# A helical minibinder on a Streptomyces STAS domain

The starting design is a 67-residue minibinder that lays two helices against its target, a STAS domain-containing protein from Streptomyces. All structures and binding outcomes described here are computed, not measured.

Target sequence: MFEDSGVFCEIEVRRSGAMTVAVLRGELDLSAAHQVGPVLVRLVDGPGTDLVLDLRQVSFLDCGGIGMLCRVRNQALARQGRLRLVVDSPFLLRTLRVLGLEGPLGVMPGLDRDPARASAEASG

Starting design: PKSLLKAEIFKEMLKFGDISAKAFKEEKEKAKKEGNKEEVREVIRNVKIYGREKTQIFIKIMEKVNA

Modelled complex:
């Protein structure tokens, strides 16, 4: 039974070996953090969980959503796991960069977002 | 040192997000229980504005620390 919140952030979870991928869609704000946060924390409650959050379909992020991401990271680390983010939105990336959160939140610098690496590969 | 200050800002953001999400849920449920649909709509609007404004404040603080 779901509750009427007026704001939704959808989540789809897939497992691949030891890695868990959660795809989020919508707005990751104060309201969504309340809905989605407990689900994500439970995903990393097991020891050694390697969680990847795919935020490519997330259109908005505020301090509530950021706080939720930080809580998930802290839980993962407490259980000897880790959190990484897949982000390709220039707006979200700039927000995380200015806040100094790219490193702490495990924003993947590689195949899908690293301009220096992507540029080097393109000119190859 | 900048690393300790950034860690404190990070902790404040965590606290703010958790406290604000709980307060929002409580205000929304109170308005719903009273049957006031316009108040529910206003609570939702206010939380979005508040979240955006607080995010900008944390951004400005971090920009100053990074300078």
């Amino acid at each position: 039974m779901f509750e009427d919140s007026g704001v939704f952030c959808e989540i789809e979870v897939r497992r691949s070996g030891a890695m868990t991928v959660a795809v989020l869609r919508g707005e990751l704000d104060l309201s969504a953090a309340h809905q989605v946060g407990p689900v994500l924390v439970r995903l990393v409650d097991g020891p050694g969980t390697d969680l990847v959050l795919d935020l490519r379909q997330v259109s908005f992020l505020d301090c509530g959503g950021i706080g939720m991401l930080c809580r998930v990271r802290n839980q993962a680390l407490a259980r000897q796991g880790r959190l990484r983010l897949v982000v390709d939105s220039p707006f979200l990336l700039r927000t995380l960069r200015v806040l100094g959160l790219e490193g702490p939140l495990g924003v993947m610098p590689g195949l899908d977002r690293d301009p220096a690496r992507a540029s080097a590969e393109a000119s190859g | 040192p900048k690393s300790l200050l950034k860690a404190e800002i990070f902790k404040e953001m965590l606290k703010f997000g958790d406290i604000s999400a709980k307060a929002f849920k409580e205000e929304k449920e109170k308005a719903k229980k009273e049957g006031n649909k316009e108040e529910v709509r206003e609570v939702i609007r206010n939380v979005k504005i508040y979240g955006r404004e607080k995010t900008q404040i944390f951004i400005k603080i971090m920009e100053k620390v990074n300078a």

Binder helix 1 runs from target L99 and L101, past C63, to L30 and H34. Helix 2 returns alongside it, from target E27 and D29, past D62, to V98. Each variant is built on and compared with the template, the best design so far. Edits are always in the binder, and target residues are identified as such.

## Around target C63 and its flanks

Q: Binder G17, in helix 1, just grazes target L30, C63 and G64. What does G17M do?

A: Computed binding goes down, and the starting design remains the template. No reliable bound arrangement emerges, perhaps because methionine is too long for this close approach.

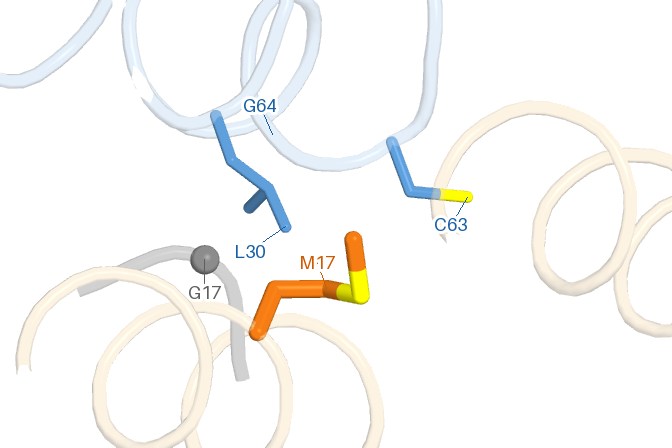
G17M beside target L30, C63 and G64, with the old residue gray, the new one orange and the target's residues blue. Throughout, dashed lines are the polar contacts of just the one model drawn; the text counts only contacts that most of the models share.

Q: Binder F16 rests on target C63, and binder E63 on target V98. How do F16M and E63L fare together?

A: The pair is predicted to be harmful. The binder's placement becomes uncertain, so contacts cannot show whether losing the ring or the charge matters.

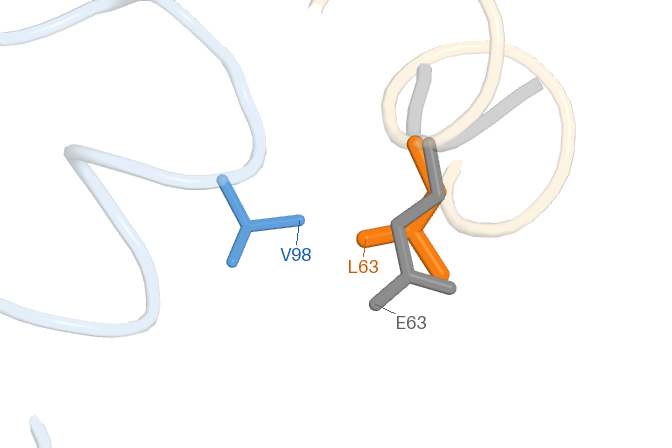
E63L near target V98, with the variant laid onto the template's pose.

Q: What about F16I alone, replacing the ring on target C63 with a branched side chain?

A: Computed binding is about unchanged, and the template stays. Binder I16 has no lasting contact and I59 leaves target V98, while binder I44 and K48 pick up target F8. These shifts may offset one another.

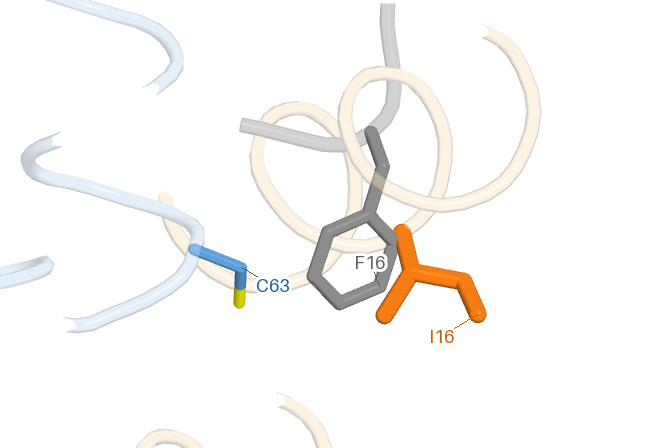
F16I beside target C63.

Q: Binder K48, in helix 2, forms salt bridges with target E27 and D29. What follows from K48F?

A: The modelled interaction gets weaker, with no dependable pose. A plausible reason is that phenylalanine leaves the target's carboxylates without a positive partner.

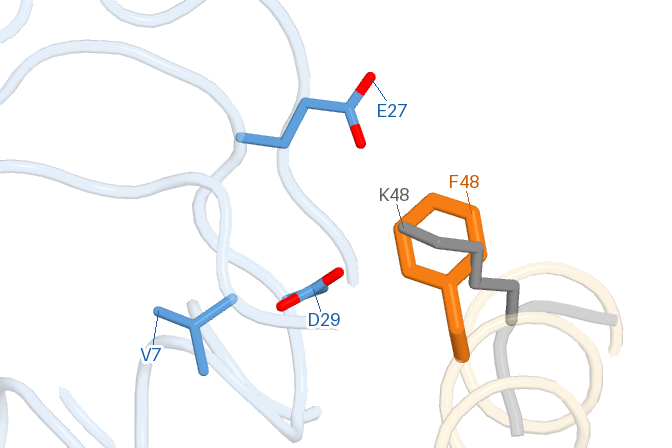
K48F with target V7, E27 and D29.

Q: Binder D18 pairs with target R71, and binder M62 lies against target V98 and L99. What happens with D18E and M62K?

A: They are predicted to destabilize the complex, and its geometry is unresolved. D18E preserves charge, whereas M62K brings charge to a nonpolar patch. That makes lysine the likelier cause, though it is not tested alone.

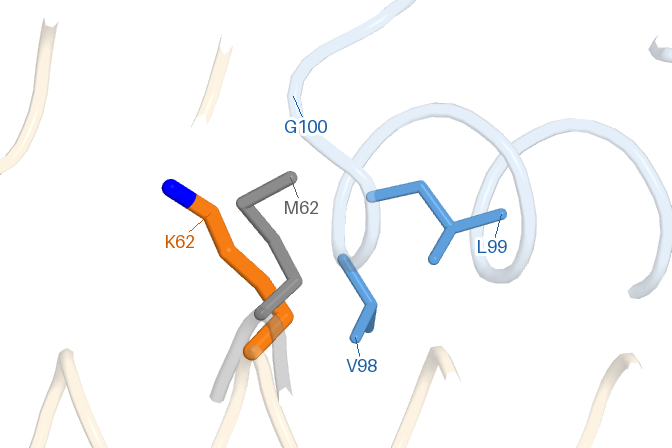
M62K beside target V98, L99 and G100.

## The target's L30 to H34 edge

Q: Binder K25 leans on target H34 and hydrogen-bonds to it. Does reversing the charge with K25D matter?

A: The edit is predicted to be harmless, but offers no gain and is not kept. Aspartate retains both interactions, plausibly because histidine can either donate or accept a hydrogen bond.

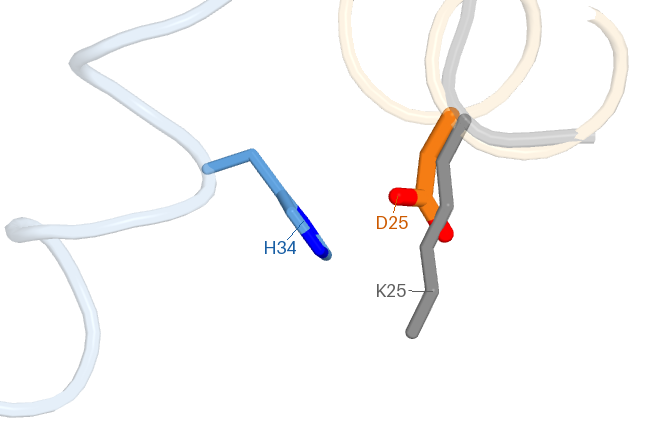
K25D next to target H34.

Q: Binder F24 sits on target S31, while binder F58 only brushes target C63 and L99. What do F24Y and F58L do?

A: Computed binding falls, and the binder cannot be placed with confidence. The added hydroxyl may be awkward to bury, or the smaller leucine may loosen the packing.

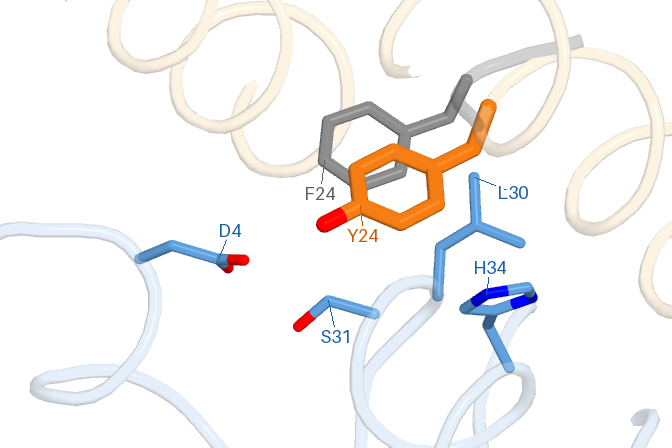
F24Y among target D4, L30, S31 and H34.

## The centre, at target L30, D62 and C63, and its surroundings

Q: Binder G17 skims target L30, C63 and G64, and binder G51, in helix 2, skims target L30, D62 and C63. What comes of G17A with G51L?

A: The pair is predicted to stabilize the complex and becomes the template. Binder A17 now meets target C63, and L51 covers target L30 and D62, although binder S20 loses target L30 and binder I59 loses target V98. The new side chains probably fill space that glycine leaves empty, and both favor a helix more than glycine does. Their separate contributions are unknown.

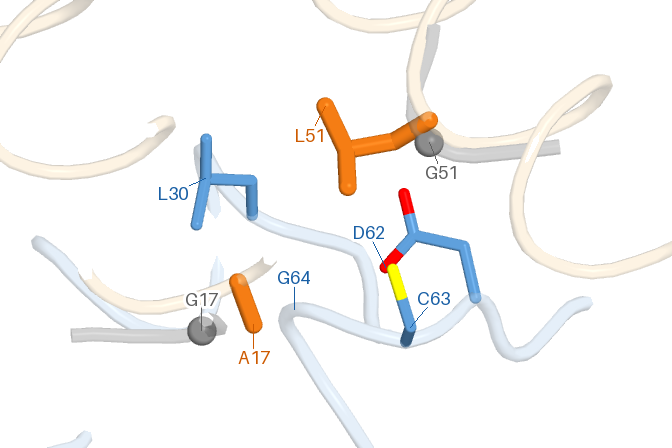
G51L and G17A with target L30, D62, C63 and G64.

Q: Binder F10 now contacts target I66, C70 and L101, and binder L51 contacts target L30 and D62. How does the template respond to F10Y and L51Q?

A: The modelled interaction gets much weaker. Binder Y10 keeps target C70 and L101 but loses I66. Binder Q51 still touches target L30 and hydrogen-bonds to the backbone of target G64. That bond may not repay the cost of stripping water from the new polar groups.

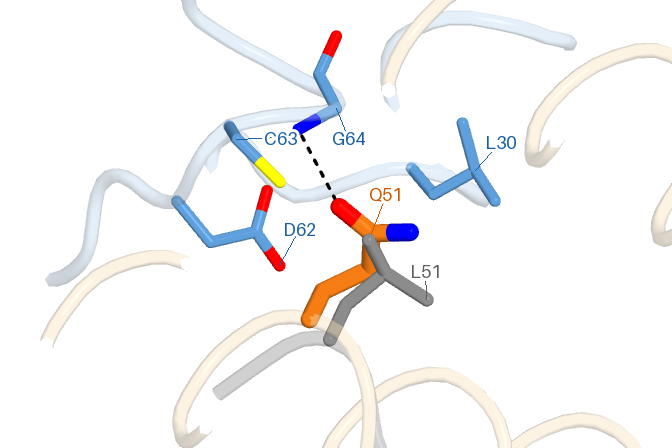
L51Q with target L30, D62, C63 and G64.

Q: Binder L14 hardly reaches target G67, while binder E63 forms a salt bridge with target R94 and rests on V98. What is the effect of L14N and E63W?

A: Computed binding drops sharply, leaving no trustworthy pose. Tryptophan cannot keep the salt bridge and asparagine suits helices poorly, so either edit could contribute.

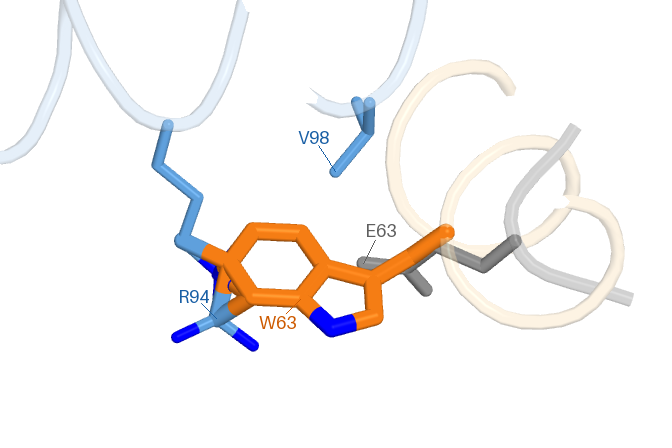
E63W beside target R94 and V98.

Q: In this template, binder F24 lies on target L30 and S31. What does F24M change?

A: Computed binding holds roughly level, and the template keeps F24. Methionine retains target L30 but loses S31, suggesting that nonpolar contact matters more here than the ring itself.

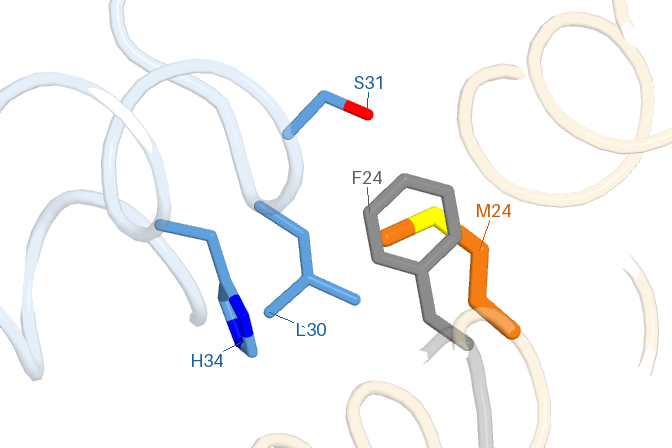
F24M near target L30, S31 and H34.

Q: Binder L51 covers target L30 and D62, and binder N66 hydrogen-bonds to the backbone of target V98. How do L51F and N66S fare?

A: They are predicted to be very harmful. Binder F51 reaches target C63 as well as L30 and D62, but binder S66 loses the hydrogen bond and only grazes target V98. Serine may be too short, or the rigid ring may fit poorly despite its added contact.

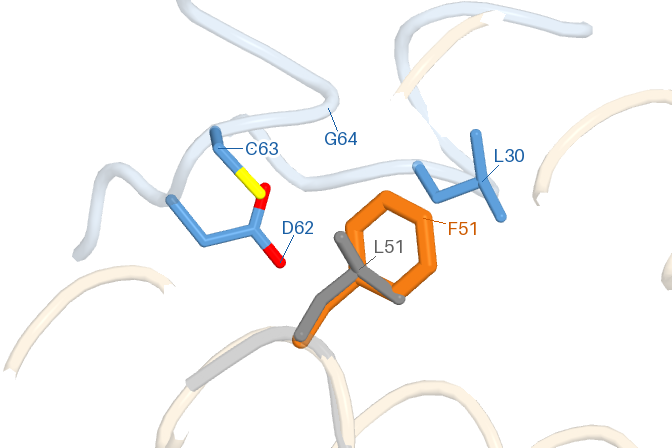
L51F with target L30, D62, C63 and G64.

Q: L51W and M62F put rings where leucine meets target L30 and D62 and methionine meets target V98 and L99. What results?

A: The edits are predicted to destabilize the complex greatly. No clear binding mode remains, and crowding at either site is one possible explanation.

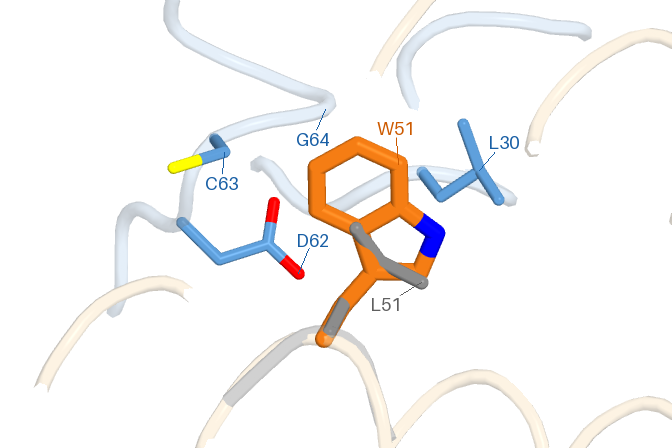
L51W with target L30, D62, C63 and G64.

Q: Binder A21 touches target L30, and binder I44 touches target V7. What about A21L with I44S?

A: The modelled interaction is about as strong as before, and neither edit is kept. Binder L21 adds target H34 to its contact with L30, while binder S44 holds no stable contact. A gain may cancel a loss, or both may matter little.

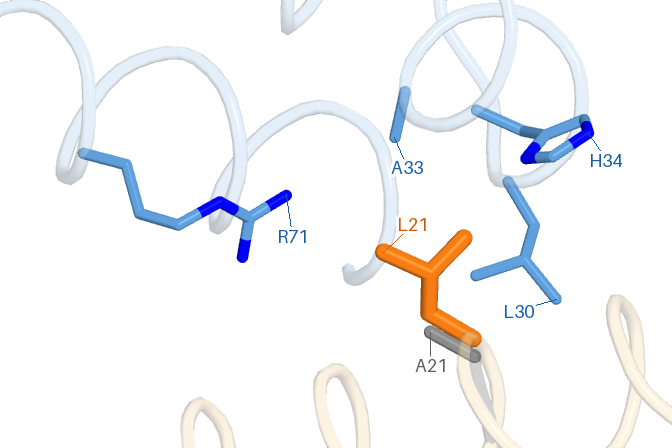
A21L among target L30, A33, H34 and R71.

Q: Binder M13 nestles against target C63, I66 and L99, and binder K48 pairs with target E27. What do M13I and K48T do?

A: Computed binding goes down steeply, with no convincing placement. Threonine gives up the charge, as K48F does, and branched isoleucine may lack methionine's reach.

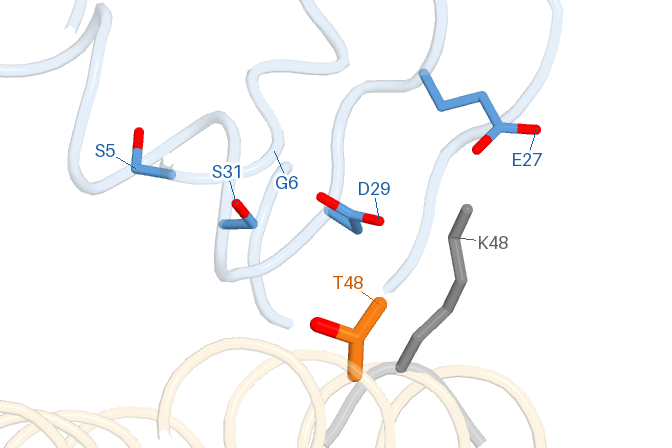
K48T near target S5, G6, E27, D29 and S31.

Q: Binder L14 brushes target G67, and binder A17 sits against target C63. What follows from L14Y and A17W?

A: The pair is predicted to be strongly harmful, and the bound geometry is uncertain. Taken with G17M, this suggests little room at position 17, although tyrosine may add to the damage.

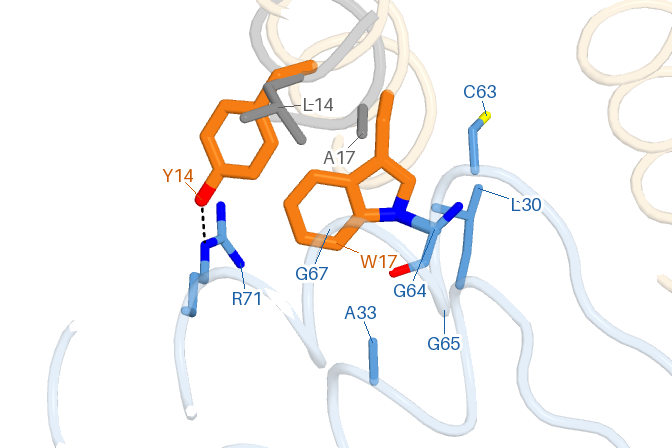
A17W and L14Y with target residues including L30, C63, G64, G67 and R71.

## Across the face, from target H34 to L101

Q: Binder K28, in helix 1, has no consistent contact with the target. What does K28L do?

A: Computed binding goes up greatly, and this variant becomes the template. Leucine settles against target H34, while binder I59 loses a contact with target T95. A nonpolar side chain probably covers the histidine ring better than lysine, which prefers water, and so extends the interface.

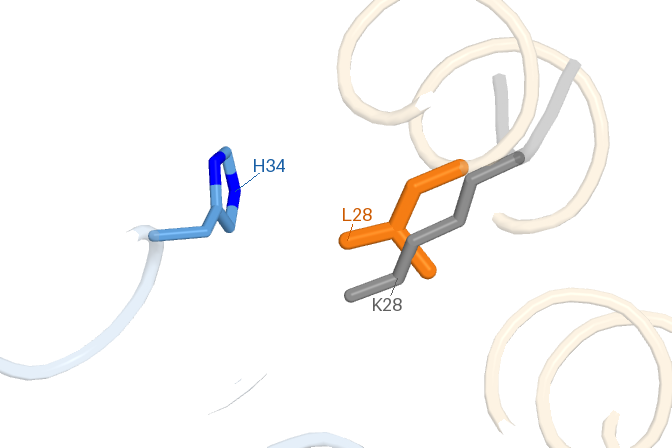
K28L beside target H34.

Q: Here binder F10 rests on target L101, and binder V47 on target L30. How do F10L and V47Y fare?

A: Together they are predicted to be helpful, and both enter the template. Each keeps its partner, while binder L14 gains target C70 and binder L51 gains target C63. The helices may seat more snugly, but neither edit can be credited alone.

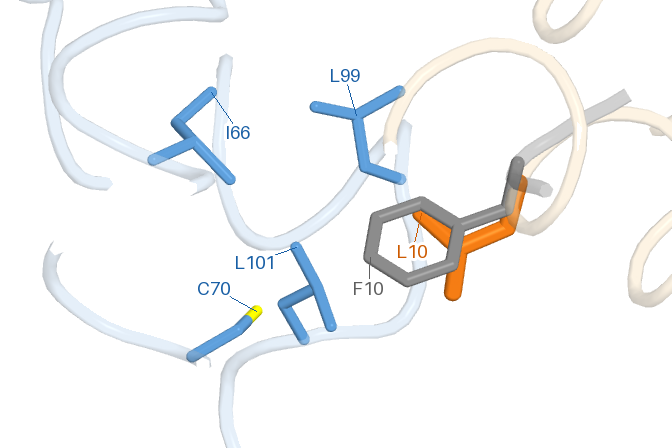
F10L among target I66, C70, L99 and L101.

Q: Binder M13 contacts target C63, I66 and L99, and binder L51 contacts target L30 and C63. What happens with M13R and L51A?

A: The modelled interaction gets far weaker, so the template stands. No reliable pose is found. Arginine likely brings charge into a nonpolar site, and alanine may reopen the space that leucine fills.

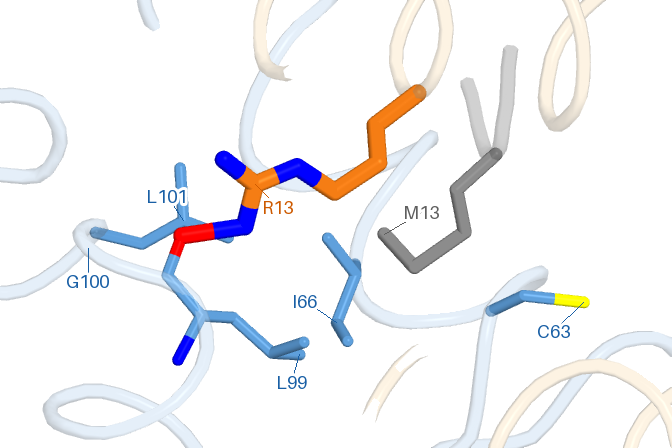
M13R with target C63, I66, L99, G100 and L101.

## The whole interface

The best design carries F10L, G17A, K28L, V47Y and G51L, and its predicted binding is far stronger than that of the starting design.

Final design: PKSLLKAEILKEMLKFADISAKAFKEELEKAKKEGNKEEVREVIRNYKIYLREKTQIFIKIMEKVNA

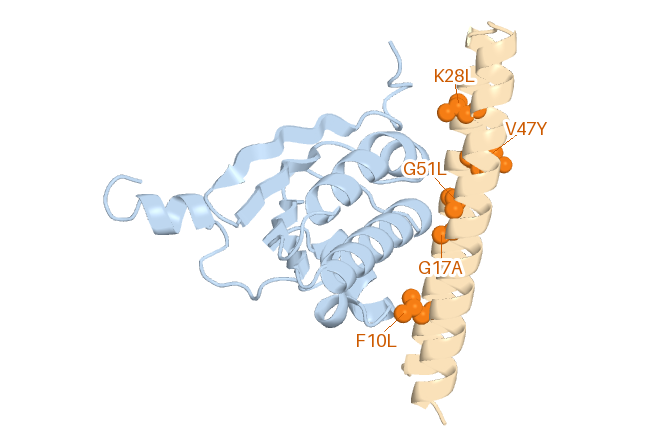
The final complex, with the target pale blue, the binder pale orange and the side chains that differ from the start as orange spheres.

The predictions favor a largely nonpolar binder face with side chains sized to each site. At the centre, over target L30 and C63, they favor small alanine at binder position 17 together with leucine at 51. Leucine at 28, against target H34, gives the clearest gain from a single edit. Leucine at 10 and tyrosine at 47 are favored as a pair.

The confidently modelled final interface also keeps binder M13 and M62 on the nonpolar patch around target L99. Polar contacts frame it: binder K48 pairs with target E27 and D29, binder E63 with target R94, and binder N66 with the backbone of target V98. Binder positions 16, 24 and 25 appear to allow some variation.

The predictions argue against bulk at binder position 17 and against removing the positive charge at 48. More tentatively, since these edits come only in pairs, they disfavor positive charge at 13 or 62, loss of glutamate at 63, a shorter side chain at 66, and polar, aromatic or very small replacements for leucine at 51.